# Reading a Minibinder Interface, Edit by Edit

The target is the lysozyme inhibitor LprI N-terminal domain-containing protein from Prochlorococcus.

Target sequence: MGLMKKLLFGILFLSFLCPVNSETKDKKEYGKYDFYSKCLDDALPKKMNNALVWECSTKASKKIDSLIQKQISSRGDCDKEGFESHACQLKRSQTAFKTYYQTECTWNKYGPHYEYCEMMLKKSRLEWLDKTL

Starting binder sequence: NKFSKELEKLIKKQKEKKYSDKEKVAAFRKFFKEQKKKGITEEKMIMQLFNMDLSVSEFKTALEVIEKLFKE

The predicted pose of the binder on its target:
Amino acid sequence: MGLMKKLLFGILFLSFLCPVNSETKDKKEYGKYDFYSKCLDDALPKKMNNALVWECSTKASKKIDSLIQKQISSRGDCDKEGFESHACQLKRSQTAFKTYYQTECTWNKYGPHYEYCEMMLKKSRLEWLDKTL
Amino acid sequence: NKFSKELEKLIKKQKEKKYSDKEKVAAFRKFFKEQKKKGITEEKMIMQLFNMDLSVSEFKTALEVIEKLFKE
Repeated sequence: MGLMKKLLFGILFLSFLCPVNSETKDKKEYGKYDFYSKCLDDALPKKMNNALVWECSTKASKKIDSLIQKQISSRGDCDKEGFESHACQLKRSQTAFKTYYQTECTWNKYGPHYEYCEMMLKKSRLEWLDKTL
Repeated sequence: NKFSKELEKLIKKQKEKKYSDKEKVAAFRKFFKEQKKKGITEEKMIMQLFNMDLSVSEFKTALEVIEKLFKE
């Protein structure tokens, strides 16, 4: 009879230690790089169409490309540091990523929306780079 | 296809009953959560949206709900 009380008390204590509140992190990450969705704000009275998908995917992709380059540059200069450096490894990793998203998006998840597919993969890459700083 | 027909019916009802923005989001969340339970992936849901005759507002709202749902 007393043994069940001790087990329940121990379980409740451990429950208070498990939850990690990452609300601030989730709030910063959610929507931070949603440039496609922000581009759509300029067209709200319109119907969706392939030209708008292409336009907003392309515009968002350009902004994300610029931010990816800033992240890479902030970690060093490959030209000055040499082949084995972290800066050159990151530059090679980014080249491999470009091959990946070009290949992945040709067979792909979003049908003919190649630019949207590439934009979404770049957004995930940027979020990952942002997290690893 | 069943996903698109059911979603079109939901959107039609939202227009007829003049749902607020909060009501639209809640209805989409319920619908996409049920589709997720059926095993439909995030990418497949988004691909279906591209093939539907949606307003920009409807597409944007649905996309945001789907993306949030799959990050949970």

Every structure and every outcome below is a computer prediction of binding; none of it has been measured in an assay.

## The loop and the start of helix 4

Problem: The starting design is the first reference. Two edits are made to it, S55E and F59Y. S55 sits in the loop before helix 4 and lightly touches target K46, K47 and M48. F59, on helix 4, packs against target Y36, L40 and M48. Would S55E with F59Y likely compromise the hold of the binder on the target?

Solution: Unlikely; the hold is predicted to tighten, a plain improvement, and both edits carry forward into the new reference. Y59 keeps all three of F59's neighbours and adds a hydrogen bond to target Y36. E55 touches the same residues as S55 did, perhaps usefully, since it brings a negative charge close to two lysines. The edits arrive together, so neither can claim the gain.

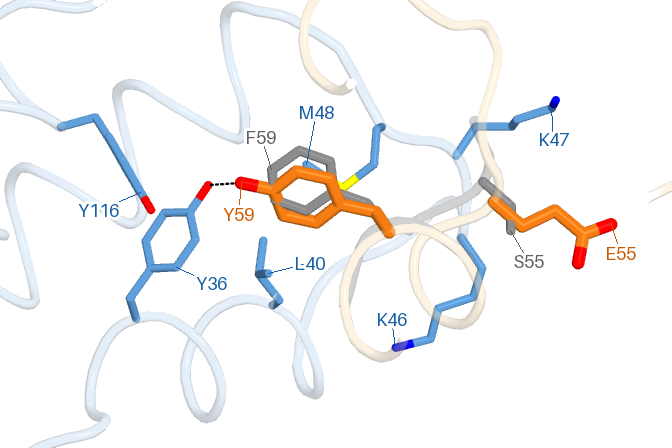
Close-up of F59Y and S55E near target Y36, L40, K46, K47, M48 and Y116, with the old side chains gray, the new ones orange and the target's residues blue. These views use one predicted model apiece and draw its polar contacts as dashes; the text goes by what most predictions agree on, which may be fewer bonds.

## Helix 3, the loop and position 60

Problem: The next design combines E43D, F50K and F70K. On helix 3, E43 packs on target K109 and Y110 and forms a salt bridge with K109, while F50 packs on target V53, Y110, H113 and Y116. F70, on helix 4, has no steady contact. Which direction does predicted binding move?

Solution: Sharply downward, so the reference stays. The model settles on no reliable placement for this binder, which leaves no new contacts to read. A likely contributor is F50K, which puts a charged side chain where an aromatic one sat among mostly nonpolar and aromatic neighbours. The other two edits are not ruled out.

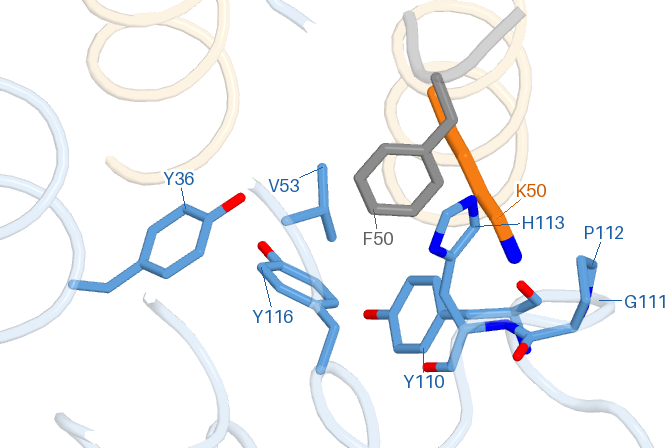
Close-up of F50K, laid onto the earlier design's pose, with target Y36, V53, Y110, G111, P112, H113 and Y116.

Problem: Now take L54I, K60H and E67M. L54, in the loop, makes a backbone-to-backbone hydrogen bond with target M48. K60, on helix 4, hydrogen-bonds to target S37, packs on L40 and forms a salt bridge with D41. E67 lightly touches target Y116 and M120. When you have a moment, I would like to know how this variant compares with the reference in its predicted affinity for the target.

Solution: It falls far short of the reference, which is kept. Again the predicted complex is too uncertain to give contacts. Histidine is mostly uncharged at neutral pH, so K60H probably weakens the pairing with D41, though three edits change at once.

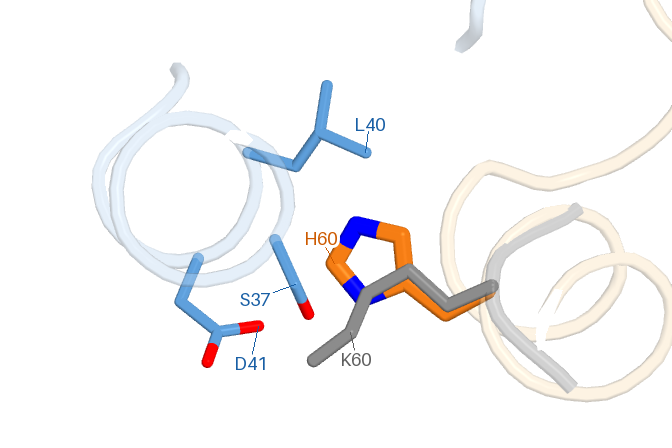
Close-up of K60H, laid onto the earlier design's pose, with target S37, L40 and D41.

Problem: K60H returns, this time with D53E and E67D. K60 has the S37, L40 and D41 contacts just described, and E67 its light touch on Y116 and M120. D53, in the loop, forms a salt bridge with target K47. Would this variant bind the target less well than the reference?

Solution: Yes, much less well by prediction, and the reference is unchanged. No trustworthy pose emerges. D53E and E67D both keep their negative charge, so the loss of a firm positive charge at position 60 is a reasonable suspect, but the design does not isolate it.

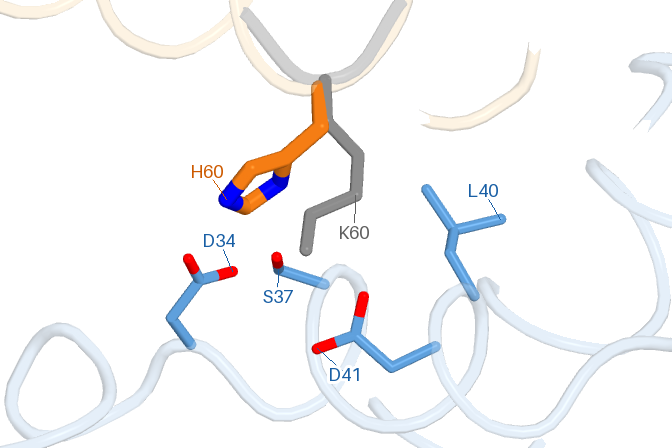
Close-up of K60H, laid onto the earlier design's pose, with target D34, S37, L40 and D41.

Problem: The next set is E43H, F50Y and K60I. In the reference, E43 pairs with target K109 and packs on Y110, F50 packs on V53, Y110, H113 and Y116, and K60 reaches S37, L40 and D41. What do these edits do to the predicted strength of the complex?

Solution: They weaken it greatly, and none is kept. The modelled complex is not dependable enough to list new contacts. Isoleucine cannot form a salt bridge with D41, which probably hurts, but the shares of E43H and F50Y stay unknown.

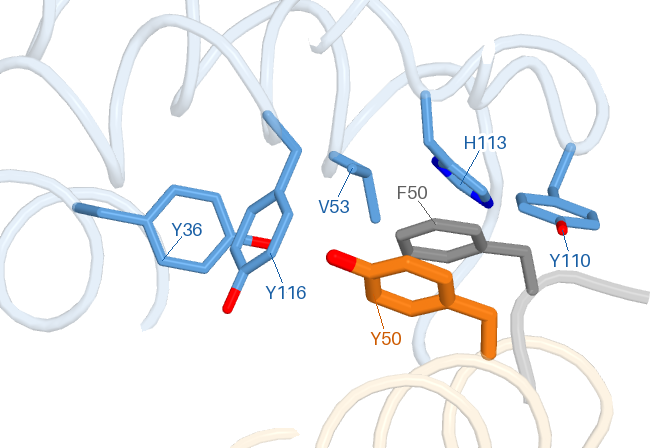
Close-up of F50Y with target Y36, V53, Y110, H113 and Y116.

## Helix 4 and its neighbours

Problem: Consider K36R and K60R. K36, on helix 2, has no steady contact with the target. K60 hydrogen-bonds to target S37, packs on L40 and pairs with D41. Would ordering this variant give me a better binder than I have now?

Solution: No, the prediction is an equivalent binder, and the reference stays as it was. R36 still touches nothing steadily. R60 keeps the salt bridge with D41 and packs on target Y30, S37, L40 and D41, but the hydrogen bond to S37 is gone. The retained positive charge probably explains why so little changes.

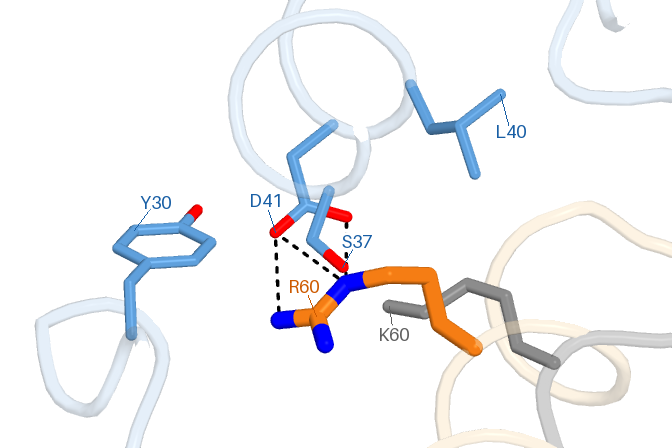
Close-up of K60R with target Y30, S37, L40 and D41.

Problem: The edits are D21K, M47F and Y59F. D21, on helix 2, has no steady contact. M47, on helix 3, packs on target Y110 and G111. Y59 hydrogen-bonds to target Y36 and packs on Y36, L40 and M48. Would they likely compromise the hold of the binder on the target?

Solution: Yes, severely, according to the prediction; the reference remains. F47 holds the same two neighbours as M47, and K21 touches nothing steadily. F59 still packs on L40 and M48 but no longer on Y36, and binder L63 loses Y36 as well. Phenylalanine lacks tyrosine's hydroxyl, so losing the hydrogen bond is a plausible part of the cost.

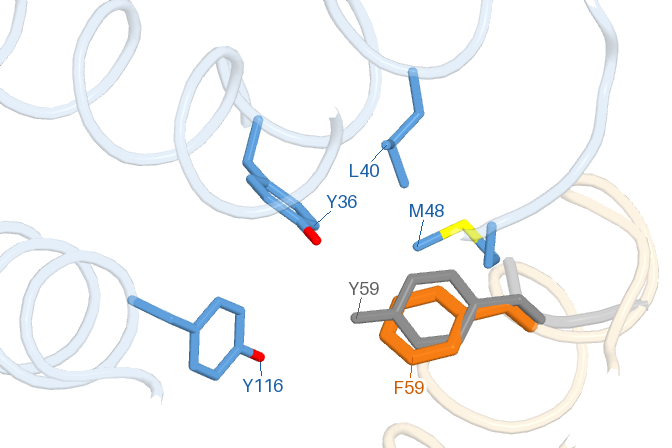
Close-up of Y59F with target Y36, L40, M48 and Y116.

Problem: Q48L and L63D come next. Q48, on helix 3, has no steady contact; L63, on helix 4, packs on target Y36. Which direction does predicted binding move?

Solution: Downward, by a large step, and the edits are dropped. The model offers no firm pose. Aspartate gives up leucine's nonpolar surface, a possible cost, but the missing contacts leave the size of the fall unexplained.

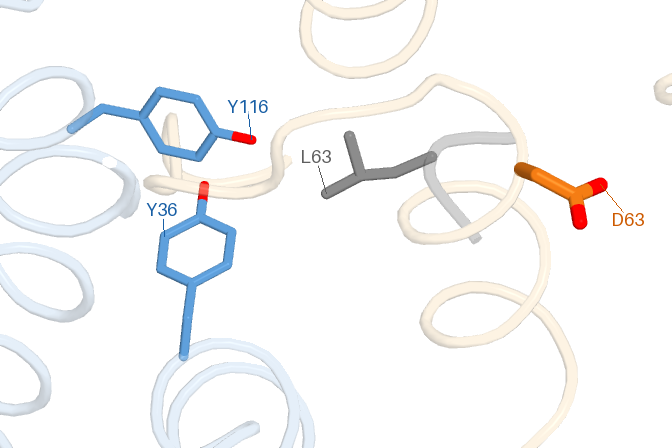
Close-up of L63D, laid onto the earlier design's pose, with target Y36 and Y116.

Problem: This design carries F50M, V56T and L63K. F50 packs on target V53, Y110, H113 and Y116, and L63 on Y36. V56, near the start of helix 4, packs on target L40, K46, K47 and M48, and its backbone hydrogen-bonds to the backbone of K46. When you have a moment, I would like to know how it compares with the reference in predicted affinity.

Solution: It falls far short, so the reference holds. M50 keeps all four of F50's neighbours. T56 keeps L40, M48 and the backbone bond, and its side chain adds a hydrogen bond to the backbone of K46, but its packing on K46 and K47 is lost. K63 packs on Y116 instead of Y36, and binder N51 gains a hydrogen bond to H113. These contacts do not account for so large a drop.

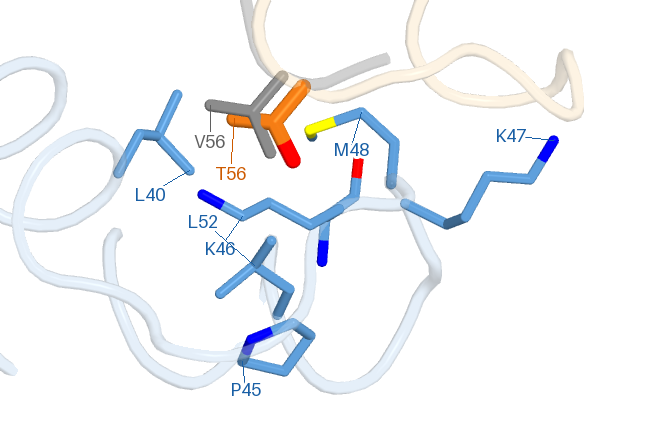
Close-up of V56T with target L40, P45, K46, K47, M48 and L52.

Problem: K60R is now paired with L63D. K60 has its contacts with target S37, L40 and D41, and L63 packs on Y36. Would this variant bind the target less well than the reference?

Solution: Yes, far less well by prediction, and neither edit is kept. No confident arrangement is available to inspect. Since K60R came through almost neutrally alongside K36R, L63D is the likelier source of trouble in this setting, though it is not tested alone.

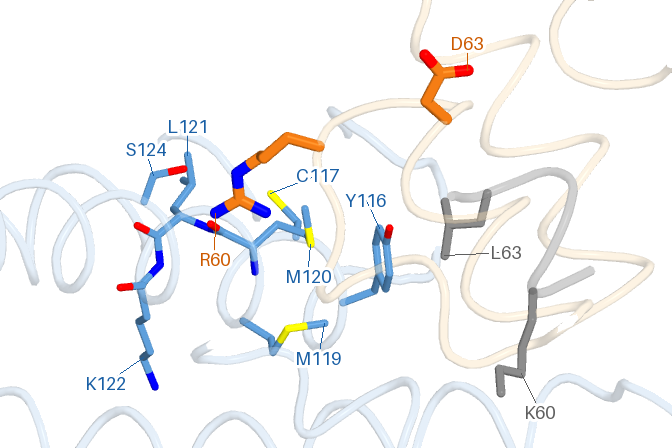
Close-up of K60R and L63D, laid onto the earlier design's pose, with target Y116, C117, M119, M120, L121, K122 and S124.

## The loop and helix 3 again

Problem: E55T and Y59F alter the two positions changed at the outset. E55 lightly touches target K46, K47 and M48; Y59 packs on Y36, L40 and M48 and hydrogen-bonds to Y36. What do the edits do to the predicted strength of the complex?

Solution: They weaken it, plainly rather than drastically, and the reference stays. T55 and F59 keep the same neighbours, but the hydrogen bond to Y36 disappears. Losing that polar contact may explain part of the fall, and so may losing the negative charge at 55.

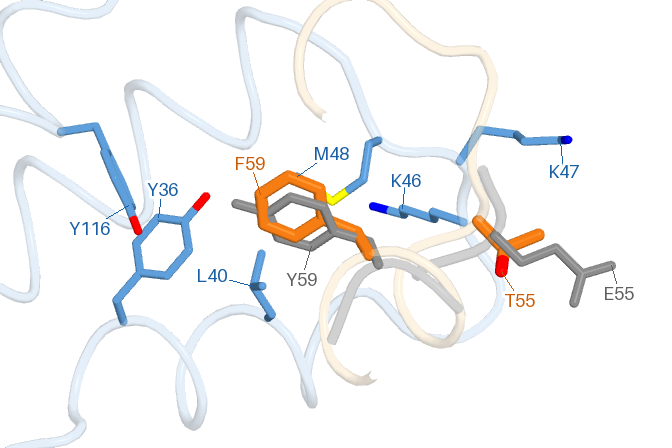
Close-up of Y59F and E55T with target Y36, L40, K46, K47, M48 and Y116.

Problem: Y59F appears again, with E43D and I46E. Y59 has its contacts with target Y36, L40 and M48, and E43 its salt bridge with K109 and packing on K109 and Y110. I46, on helix 3, packs on target Y110 and Y116. Would ordering this variant give me a better binder than I have now?

Solution: No, a much worse binder is expected, and the reference is retained. The prediction yields no usable pose. I46E probably contributes, because it replaces a nonpolar side chain with a charged one against two aromatic residues.

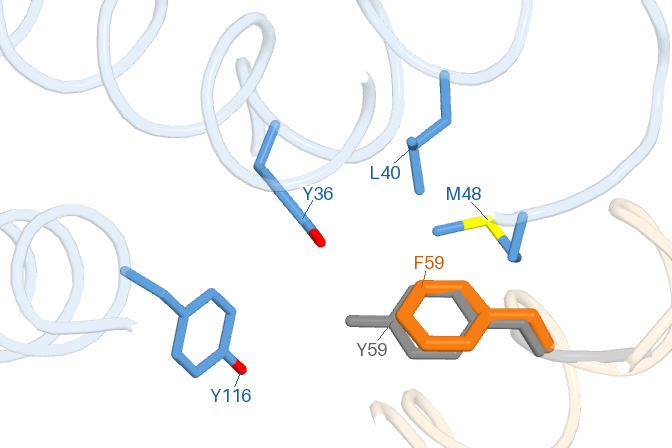
Close-up of Y59F, laid onto the earlier design's pose, with target Y36, L40, M48 and Y116.

Problem: The edits are E43A, M47F and E67L. E43 pairs with target K109 and packs on K109 and Y110, M47 packs on Y110 and G111, and E67 lightly touches Y116 and M120. Would they likely compromise the hold of the binder on the target?

Solution: Yes, badly, by prediction; nothing carries forward. A43 only grazes Y110, and its link to K109 is gone. F47 matches M47's contacts, L67 grazes M120 alone, and binder I46 no longer packs on Y110. Alanine has no charge to offer K109, a likely part of the loss.

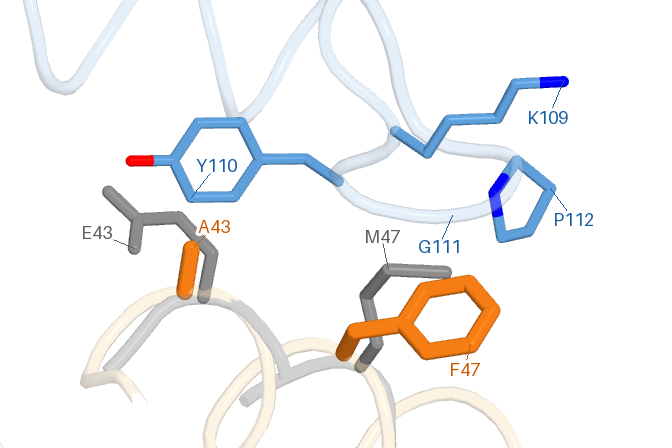
Close-up of M47F and E43A with target K109, Y110, G111 and P112.

Problem: Next are E43K and D53E. E43 forms its salt bridge with target K109 and packs on K109 and Y110, and D53 forms one with K47. Which direction does predicted binding move?

Solution: Steeply downward, leaving the reference in place. K43 packs on K109, setting two positive charges together, which probably repel. E53 touches K47 and M48 only lightly, without the salt bridge. Binder M47 and F50 lose their packing on Y110, and L63 loses Y36.

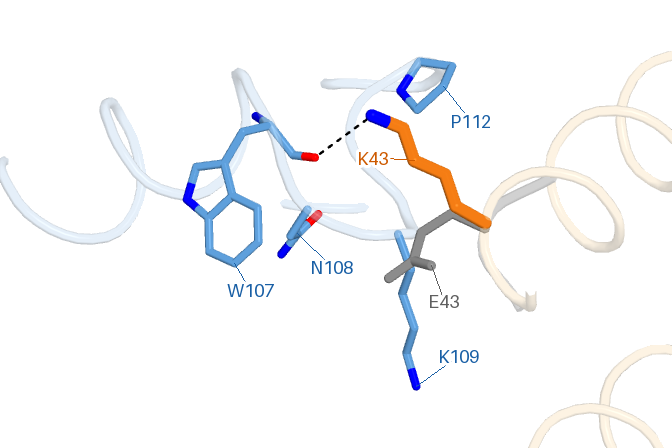
Close-up of E43K, with the old binder laid onto the new pose, and target W107, N108, K109 and P112.

Problem: This set is F50I, E55I and V56M. F50 packs on target V53, Y110, H113 and Y116, E55 lightly touches K46, K47 and M48, and V56 packs on L40, K46, K47 and M48 with a backbone bond to K46. When you have a moment, I would like to know how the variant compares with the reference in predicted affinity.

Solution: It falls well short, and the reference stands. The complex is not modelled with enough certainty to read contacts. E55I removes a negative charge beside two lysines, one plausible cost among three untested separately.

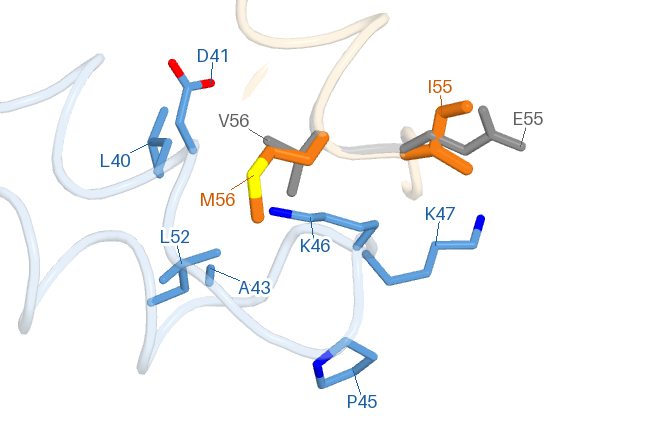
Close-up of V56M and E55I, laid onto the earlier design's pose, with target L40, D41, A43, P45, K46, K47 and L52.

## Along helix 4

Problem: K60R and L63D return with a third edit, E64R. K60 reaches target S37, L40 and D41, L63 packs on Y36, and E64 sits near target D34, negative facing negative. Would this variant bind the target less well than the reference?

Solution: No, it is predicted to bind far better, and all three edits carry forward into a new reference. R60 packs on Y30, S37, L40 and D41 and keeps both the hydrogen bond to S37 and the salt bridge with D41. D63 lightly touches S37 and Y116, and R64 lightly touches D26 and E29. Binder F50 gives up its packing on Y110. K60R with L63D alone fared far worse, so E64R makes the difference in this setting, probably by placing a positive charge near target acids.

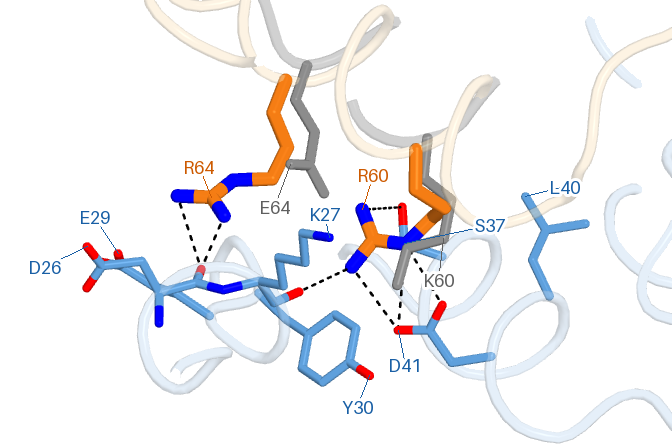
Close-up of K60R and E64R with target D26, K27, E29, Y30, S37, L40 and D41.

Problem: On the new reference, the edits are V56Y and R64S. V56 packs on target L40, K46, K47 and M48, with its backbone bond to K46, and R64 lightly touches D26 and E29. What do they do to the predicted strength of the complex?

Solution: They weaken it plainly, so the reference is unchanged. Y56 packs on L40, D41, P45 and M48, hydrogen-bonds to D41 and to its backbone, and keeps the backbone bond to K46. Yet binder Y59 loses its packing on Y36 and L40, R60 loses Y30, and S64 has no steady contact. Serine's lack of charge near D26 and E29 may be part of the cost.

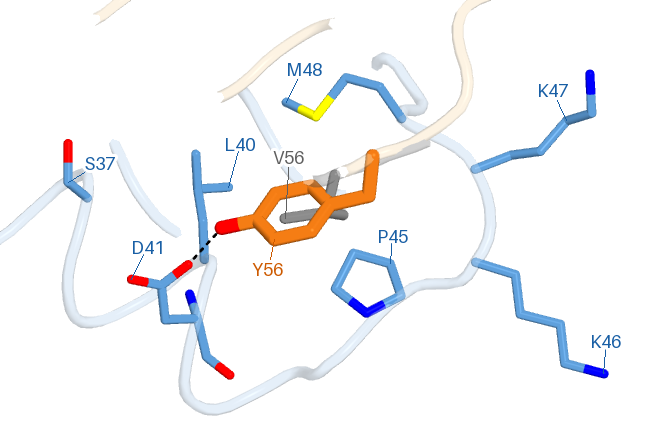
Close-up of V56Y with target S37, L40, D41, P45, K46, K47 and M48.

The overall best is therefore the design carrying S55E, F59Y, K60R, L63D and E64R, predicted to bind far better than the start.

Best binder sequence: NKFSKELEKLIKKQKEKKYSDKEKVAAFRKFFKEQKKKGITEEKMIMQLFNMDLEVSEYRTADRVIEKLFKE

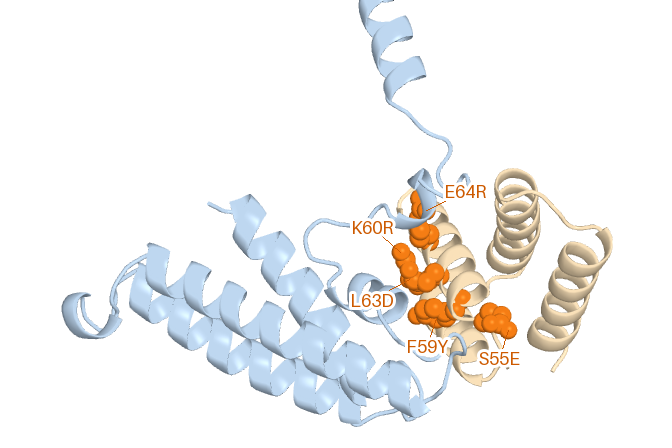
The whole complex, with the target pale blue, the binder pale orange and the side chains that differ from the start shown as orange spheres.

## What this target wants from a binder

The predictions favor a binder whose charges oppose the target's. Position 60 calls for a positive side chain: lysine and arginine both pair with target D41, while every set containing histidine or isoleucine there fares far worse. Arginine at 64, near target D26 and E29, has the clearest support, because adding it turns a poor combination into the best one. Negative side chains suit positions 43, 53 and 55, near target K109, K47 and the K46–K47 pair. Charge alone may not suffice, since sets with E43D or D53E also do badly.

Helix 3 needs nonpolar contact through I46, M47 and F50, around target Y110 and Y116. Avoid placing charge at 46 or 50. Even milder swaps at 47 and 50 appear only in failing sets, so phenylalanine at 50 and methionine at 47 are the safer choices.

On helix 4, tyrosine at 59 is favored for combining packing with a hydrogen bond to target Y36, and each set that reverts it to phenylalanine does worse. Valine at 56 is best left alone: threonine, methionine and tyrosine all appear in weaker designs. Position 63 depends on its surroundings, with aspartate doing well only beside R60 and R64. Most edits are tested in groups, so apart from E64R these are leanings rather than proofs.